The target is a JAB1/MPN/MOV34 metalloenzyme domain-containing protein from Thermoprotei.

Target sequence: MIKEVVIPKVIIEIFNSLVDISNVELVGLLLGSIRYGSIYVEEIVIGENIDYSPISFRLDPHAIITTYDLAKTLNLDIVALIHSHPAPPYPSPKDLTGMRLWPIPWVIVDSITREVRVWVLEEGLVEVKLLIT

Starting binder: MEEEKTPEEKKKELIEEMIEELEEGVEVEKEFLEKFKDSEDPEIKKIVKFFEKFPLESYLKRIKEKPGAVFGLLSALAIIGPLFPKVLSLLRR

Here is the predicted structure of the unmutated complex.
């Protein structure tokens, strides 16, 4: 059971700044490690938002395989997904569909207010503690 | 000629490729800043401010100083992917 997600401030700042510049919703994968229920994020890979539902990550094996290969080569794990939308930082219906298929933590960013919250779908939707360092 | 690669050789090649991409990005960032740092165009000012806040050269320096610890390398490359088509278009080839 994941107790918390720890994200370096610079990663959040990079993601938010790219959202502001691109004027589109962004999706990324967070790479890092898991230690005693704590996730330590170290890197980010930004994906193209080509109108993919979260199910597309499962059905687009080339992008996922490439990220797994990068993570393995760098001795990291894919530990979370990060996603922006211009709405409060709660999972959308599309997000919930994807979280059922990929039940890692989802870091959701309100691109207007920059509020960030972390969610995981276990037996129900649960908010996970976020620490920005 | 194709060759079999150990995990360590694969990591070294990946790091070298990523460093080459980052070096190219540093040159593009430098050219952009040289041409546009005094621009009054609001969209260009956003990009200039972004590069001033996240200078790619700082990431490159850290990686070269500690090549076995690729700290921040993918994060630096995440800057390049979404941003560079717009940057290159503005530089006008």
């Amino acid at each position: 059971m994941i107790k918390e997600v720890v994200i370096p401030k610079v990663i959040i700042e990079i993601f938010n700044s790219l959202v502001d510049i691109s004027n589109v919703e962004l999706v990324g994968l967070l790479l890092g490690s898991i230690r005693y229920g704590s996730i330590y994020v170290e890197e980010i890979v930004i994906g193209e938002n080509i109108d993919y539902s979260p199910i597309s990550f499962r059905l687009d094996p080339h992008a996922i395989i490439t990220t797994y290969d990068l993570a393995k080569t760098l001795n990291l794990d894919i530990v979370a997904l990060i996603h922006s939308h211009p709405a409060p930082p709660y999972p959308s219906p599309k997000d919930l569909t994807g979280m059922r298929l990929w039940p890692i933590p989802w870091v959701i960013v309100d691109s207007i207010t920059r509020e960030v919250r972390v969610w995981v779908l276990e037996e129900g939707l649960v908010e996970v503690k976020l620490l920005i360092t | 000629m194709e060759e079999e690669k150990t995990p360590e050789e694969k990591k070294k090649e990946l790091i070298e490729e990523m460093i080459e991409e980052l070096e190219e990005g540093v040159e593009v960032e430098k050219e952009f800043l040289e041409k546009f740092k005094d621009s009054e165009d609001p969209e260009i000012k956003k990009i200039v401010k972004f590069f001033e806040k996240f200078p790619l050269e700082s990431y490159l320096k850290r990686i070269k100083e500690k090549p076995g610890a690729v700290f921040g390398l993918l994060s630096a490359l995440a800057i390049i992917g979404p941003l560079f088509p717009k940057v290159l278009s503005l530089l006008r080839r």

All structures and binding effects here are computed and would need experiments to confirm them.

## Variant 1

Q: Would F54G/F71E/S75R/I79L be preferred over the starting binder?

A: No, its predicted binding is far weaker. In the starting design, the incumbent for now, binder F54 rests against target E13 and I14, and binder S75 hydrogen-bonds to target E43. Binder F71 and I79 make only glancing contacts. Removing a ring and crowding a small polar site could both hurt, but the variant cannot be placed reliably, so the cause stays open.

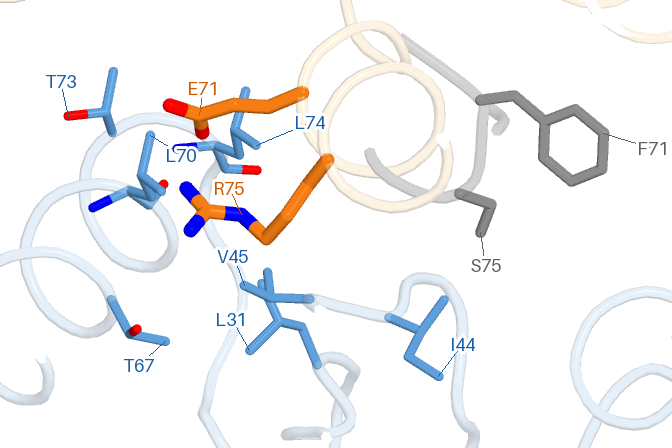
S75R and F71E laid onto the earlier pose near target I44, V45 and L70, with old side chains gray, new ones orange and target residues blue. These views use one predicted model apiece and draw its polar contacts as dashes; only those that persist from model to model count as bonds in the text.

## Variant 2

Q: Is it true that K11A would leave binding unaffected?

A: Yes, the prediction is essentially unchanged. Lysine and alanine at this spot in the binder's first helix both just graze target T73. Elsewhere, binder M18 meets target L70 and the backbone of binder F71 bonds to target E43, without evident benefit. The incumbent stays.

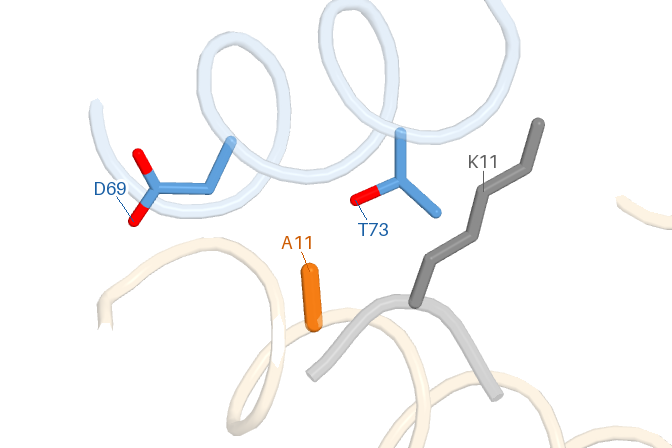
K11A near target D69 and T73, with the old binder laid onto the new pose.

## Variant 3

Q: Say we build in E34K/F36H/E43I/S58E. Gain, loss, or no real change?

A: No real change is predicted. These positions, spread over the binder's first three helices, have no lasting hold on the target before or after, which probably explains why even a charge reversal is tolerated. None is kept.

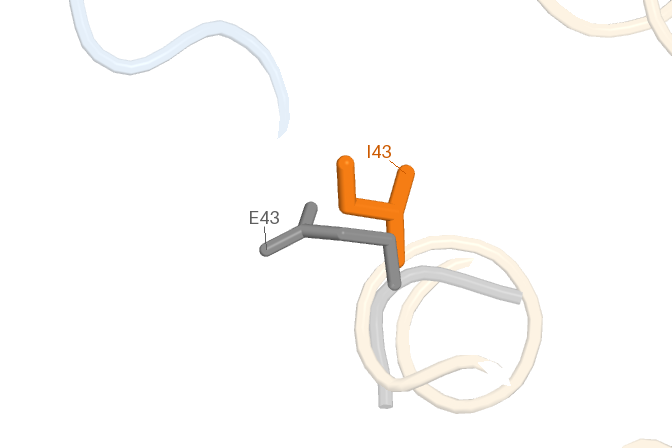
Binder change E43I, with no target residue close enough to draw.

## Variant 4

Q: Is binding stronger or weaker with K10Y/A78S?

A: Stronger, by prediction, and this becomes the incumbent. Binder position 10 only brushes target T73 either way. In the fourth helix, alanine 78 made little contact, whereas serine hydrogen-bonds to the backbone of target I44 and I46 and nestles against I46. Binder S75 also gains a bond to the I44 backbone. A small hydroxyl plausibly suits this exposed strand, though the two changes are not tested separately.

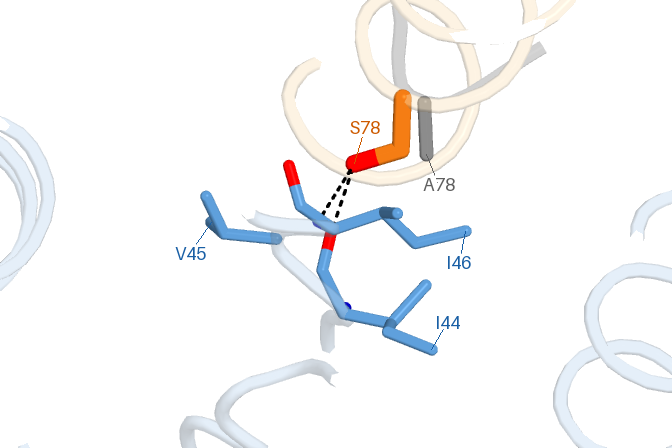
A78S beside target I44, V45 and I46.

## Variant 5

Q: Does S75T reduce binding?

A: No, it greatly increases predicted binding and is carried forward. Threonine keeps serine's hydrogen bonds to target E43 and the I44 backbone, and adds nonpolar contact with I44. Binder I15 also reaches target T73. The extra methyl group likely fills space beside the strand while leaving the hydroxyl free to bond.

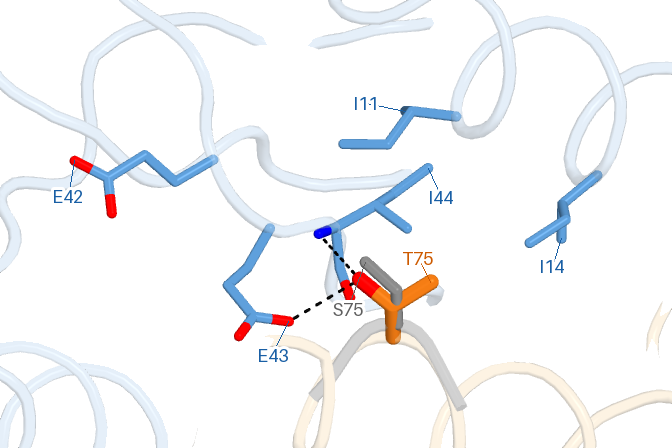
S75T with target I14, E43 and I44.

## Variant 6

Q: Is R62K harmful or helpful?

A: Neither, according to the prediction. The change keeps a positive charge at a site in the binder's third helix that does not engage the target. A backbone bond from binder L73 to target E43 appears, but the incumbent stands.

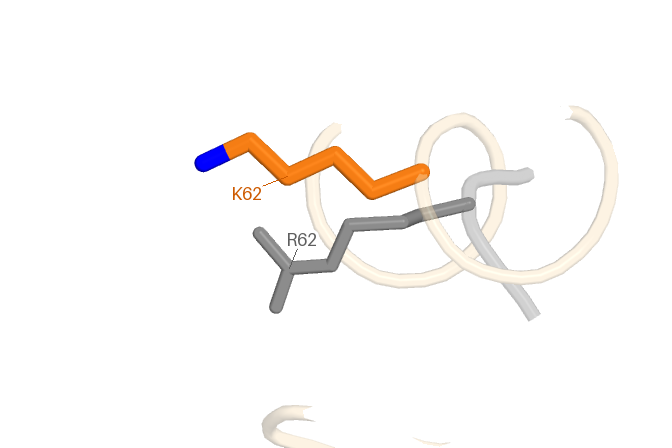
R62K, with no target residue within drawing range.

## Variant 7

Q: Would S78F be preferred over the incumbent?

A: No, the incumbent is expected to bind better. Phenylalanine keeps contact with target V45 but gives up the contact with I46 and both hydrogen bonds to the target backbone. Binder I15 also leaves target T73. This single change suggests that the hydroxyl is worth more here than a large greasy ring.

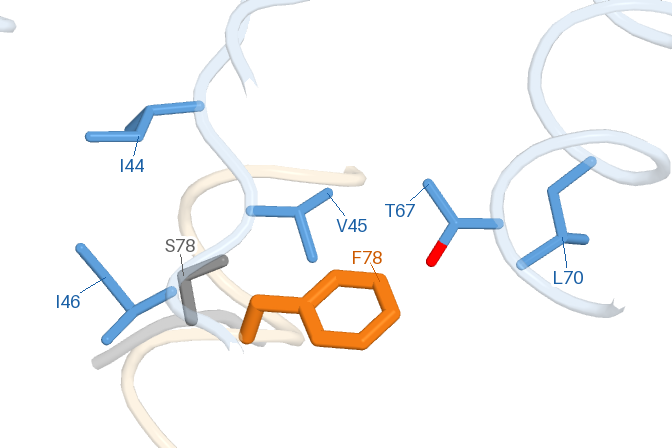
S78F against target I44, V45 and I46.

## Variant 8

Q: Is it true that E43L/A69S/S89K/L90I would leave binding unaffected?

A: No, predicted binding rises, and all four changes enter the incumbent. Binder L43, in the second helix, lightly touches target I21, which the glutamate did not, and binder K86 now leans on target S22. The other three sites remain out of steady contact. Such small differences do not clearly explain the gain.

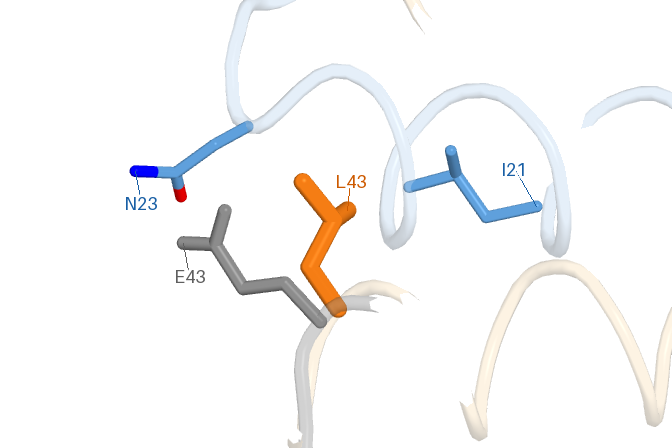
Binder change E43L near target I21 and N23.

## Variant 9

Q: Suppose we make F84M. Gain, loss, or no real change?

A: No real change is expected. Although position 84 belongs to the binder's fourth helix, neither hydrophobic side chain engages the target. F84 stays.

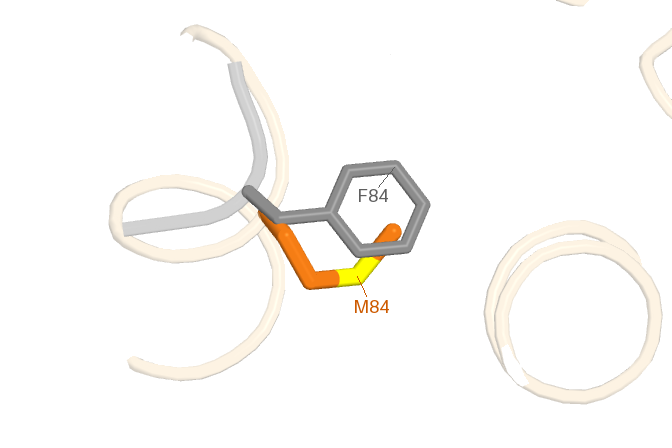
F84M, with no target residue near enough to show.

## Variant 10

Q: Which word fits binding with L74I/L83N: stronger or weaker?

A: Much weaker, as modelled, so the incumbent holds. Binder I74 keeps leucine's contacts with target E43, V45, L70 and L74, and adds L31. Binder N83 still meets target I21, while binder K86 trades its contact with target S22 for a bond to the I21 backbone. The contacts alone do not explain the drop. Isoleucine's branching may fit poorly, or polar asparagine may be a poor partner for I21.

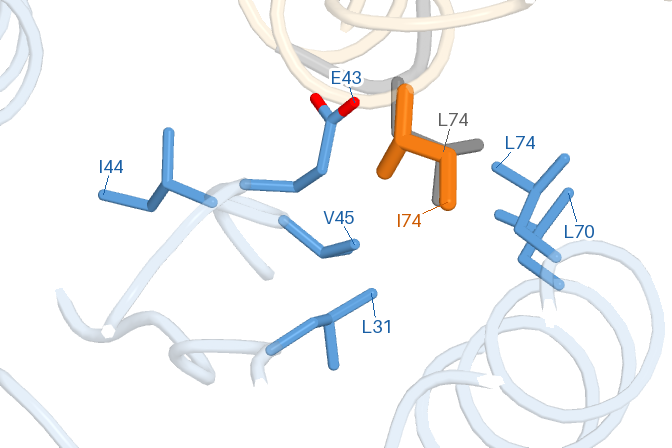
Binder change L74I among target L31, V45, L70 and L74.

## Variant 11

Q: Does L88F reduce binding?

A: No, predicted binding holds. Neither residue, near the binder's C-terminus, makes a stable contact with the target, so the ring seems to have nothing to add. It is not adopted.

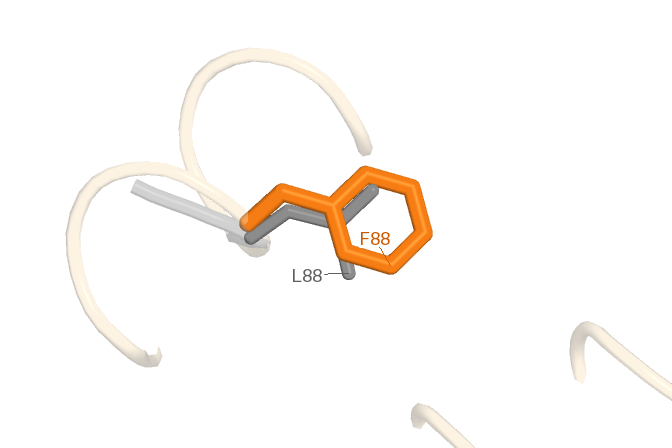
L88F, with no target residue close enough to appear.

## Variant 12

Q: Does K11P/L43I help or harm?

A: It harms predicted binding and is dropped. By now binder K11 hydrogen-bonds to the backbone of target T73; proline keeps the contact but loses the bond. Binder I43 loses leucine's light touch on target I21, and binder K86 again swaps target S22 for the I21 backbone. Since alanine was tolerated at 11 earlier, proline may be straining the helix, but either change could contribute.

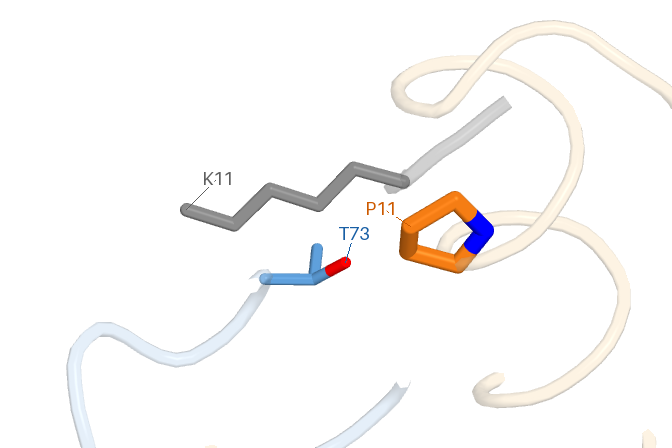
K11P next to target T73.

## Variant 13

Q: Would K46H/Y59K/V70G/I79V be favored over the incumbent?

A: No, its computed binding is far weaker. Binder H46 sits more closely against target D20 and I21 than lysine did, but the other sites give ground. Binder position 59 loses its faint contact with target V10 and I14, glycine in the loop abandons target L74, and V79 only skims target I14. Lost hydrophobic coverage is a likely cause, though no one change can be blamed.

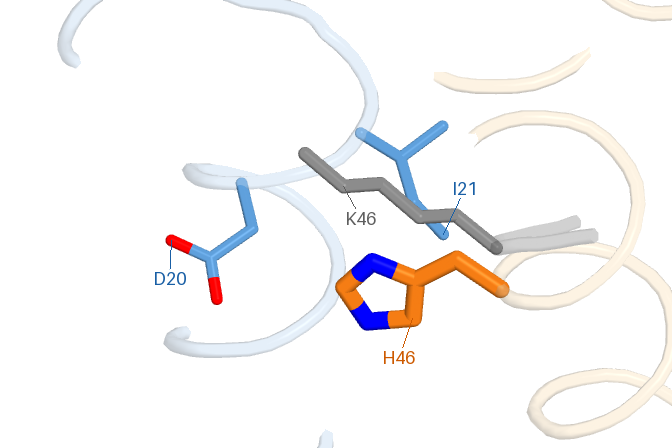
K46H beside target D20 and I21.

## Variant 14

Q: Is it true that I79W would leave binding unaffected?

A: No, predicted binding falls sharply, and I79 stays. Tryptophan reaches target L18 as well as I14, but binder S78 loses its bond to the target I46 backbone and binder K86 leaves target S22. The ring is probably too bulky, disturbing how the fourth helix sits.

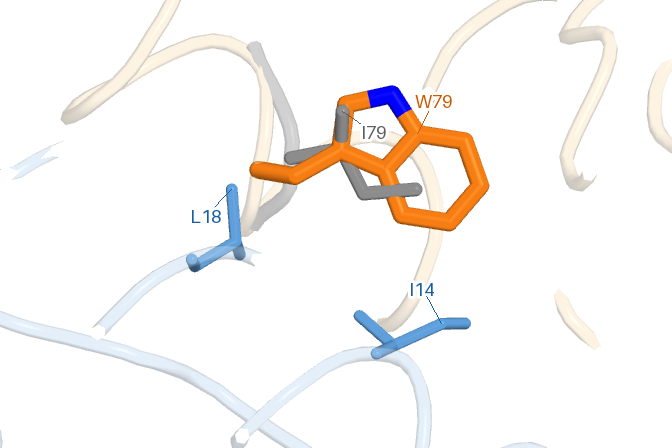
I79W against target I14 and L18.

## Variant 15

Q: Say we introduce P82K/L83R. Gain, loss, or no real change?

A: A large predicted loss, with no dependable bound arrangement. In the incumbent, which remains, binder P82 lies lightly against target L18 and I46, and binder L83 covers target I21. Two long, charged side chains presumably suit this nonpolar patch badly.

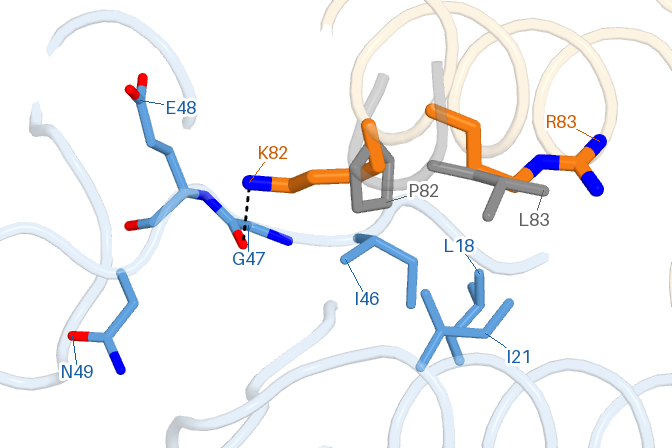
P82K and L83R near target L18, I21 and I46.

## Variant 16

Q: Stronger or weaker binding for L74R/T75Y?

A: Far weaker in the prediction, so neither change is kept. Binder R74 retains only target E43, losing V45, L70 and L74. Binder Y75 forfeits all of threonine's hydrogen bonds and merely grazes target I14. The binder settles differently, and its G72 and S78 lose bonds to target E43 and I46. Charge and bulk together appear to dislodge it from the strand.

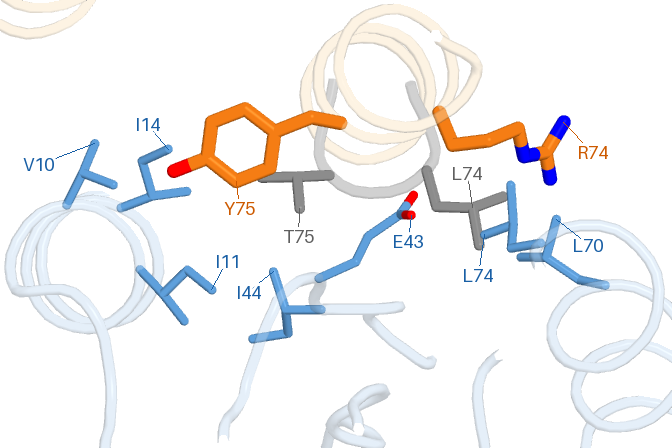
Binder changes L74R and T75Y near target I14, E43, I44 and L70.

## Variant 17

Q: Does P82A reduce binding?

A: No, it increases predicted binding and becomes the incumbent. Alanine sits firmly against target L18, where proline made only slight contact with L18 and I46. The backbone of binder L74 also regains a bond to target E43. Alanine restores a backbone NH, which may let the fourth helix seat better.

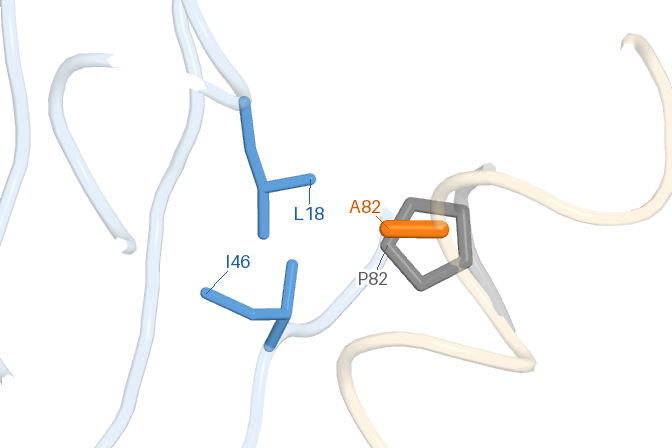
P82A with target L18 and I46.

## What the target wants

The best design is variant 17, carrying K10Y/E43L/A69S/S75T/A78S/P82A/S89K/L90I. It has a confidently modelled interface and is predicted to bind far better than the start.

Final binder: MEEEKTPEEYKKELIEEMIEELEEGVEVEKEFLEKFKDSEDPLIKKIVKFFEKFPLESYLKRIKEKPGSVFGLLTALSIIGALFPKVLKILRR

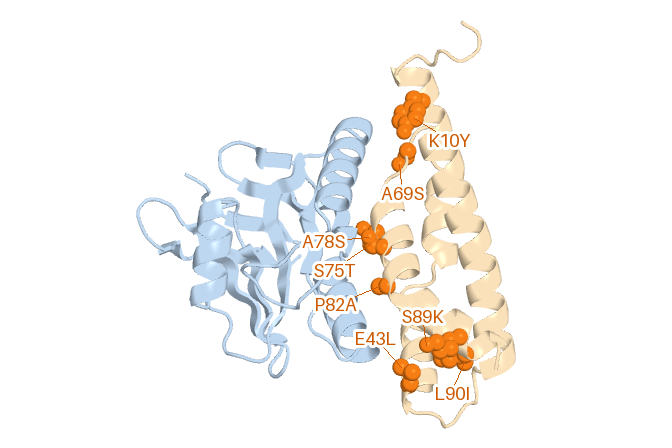
The final complex, target pale blue and binder pale orange, with side chains that differ from the start as orange spheres.

The predictions favor a binder whose fourth helix grips the target strand from E43 to I46. The backbone of binder residues 72 to 75 bonds to target E43, while small hydroxyl side chains, threonine at 75 and serine at 78, bond to the strand's backbone.

Around this polar core, they favor well-fitted nonpolar residues. Binder L74 covers target V45, L70 and L74, with the first helix also meeting target L70 to L74. Binder F50, F54, I79, A82 and L83 cover the target helix from V10 to I21. At the rim, binder K46 forms a salt bridge with target D20.

The predictions argue against large rings at binder positions 78 and 79, and against proline at 82. With less certainty, because the changes came in groups, they also disfavor bulk at 75, charged or polar residues at 74, 82 and 83, proline at 11, and glycine at 54 or 70. Changes confined to positions away from the target make little predicted difference.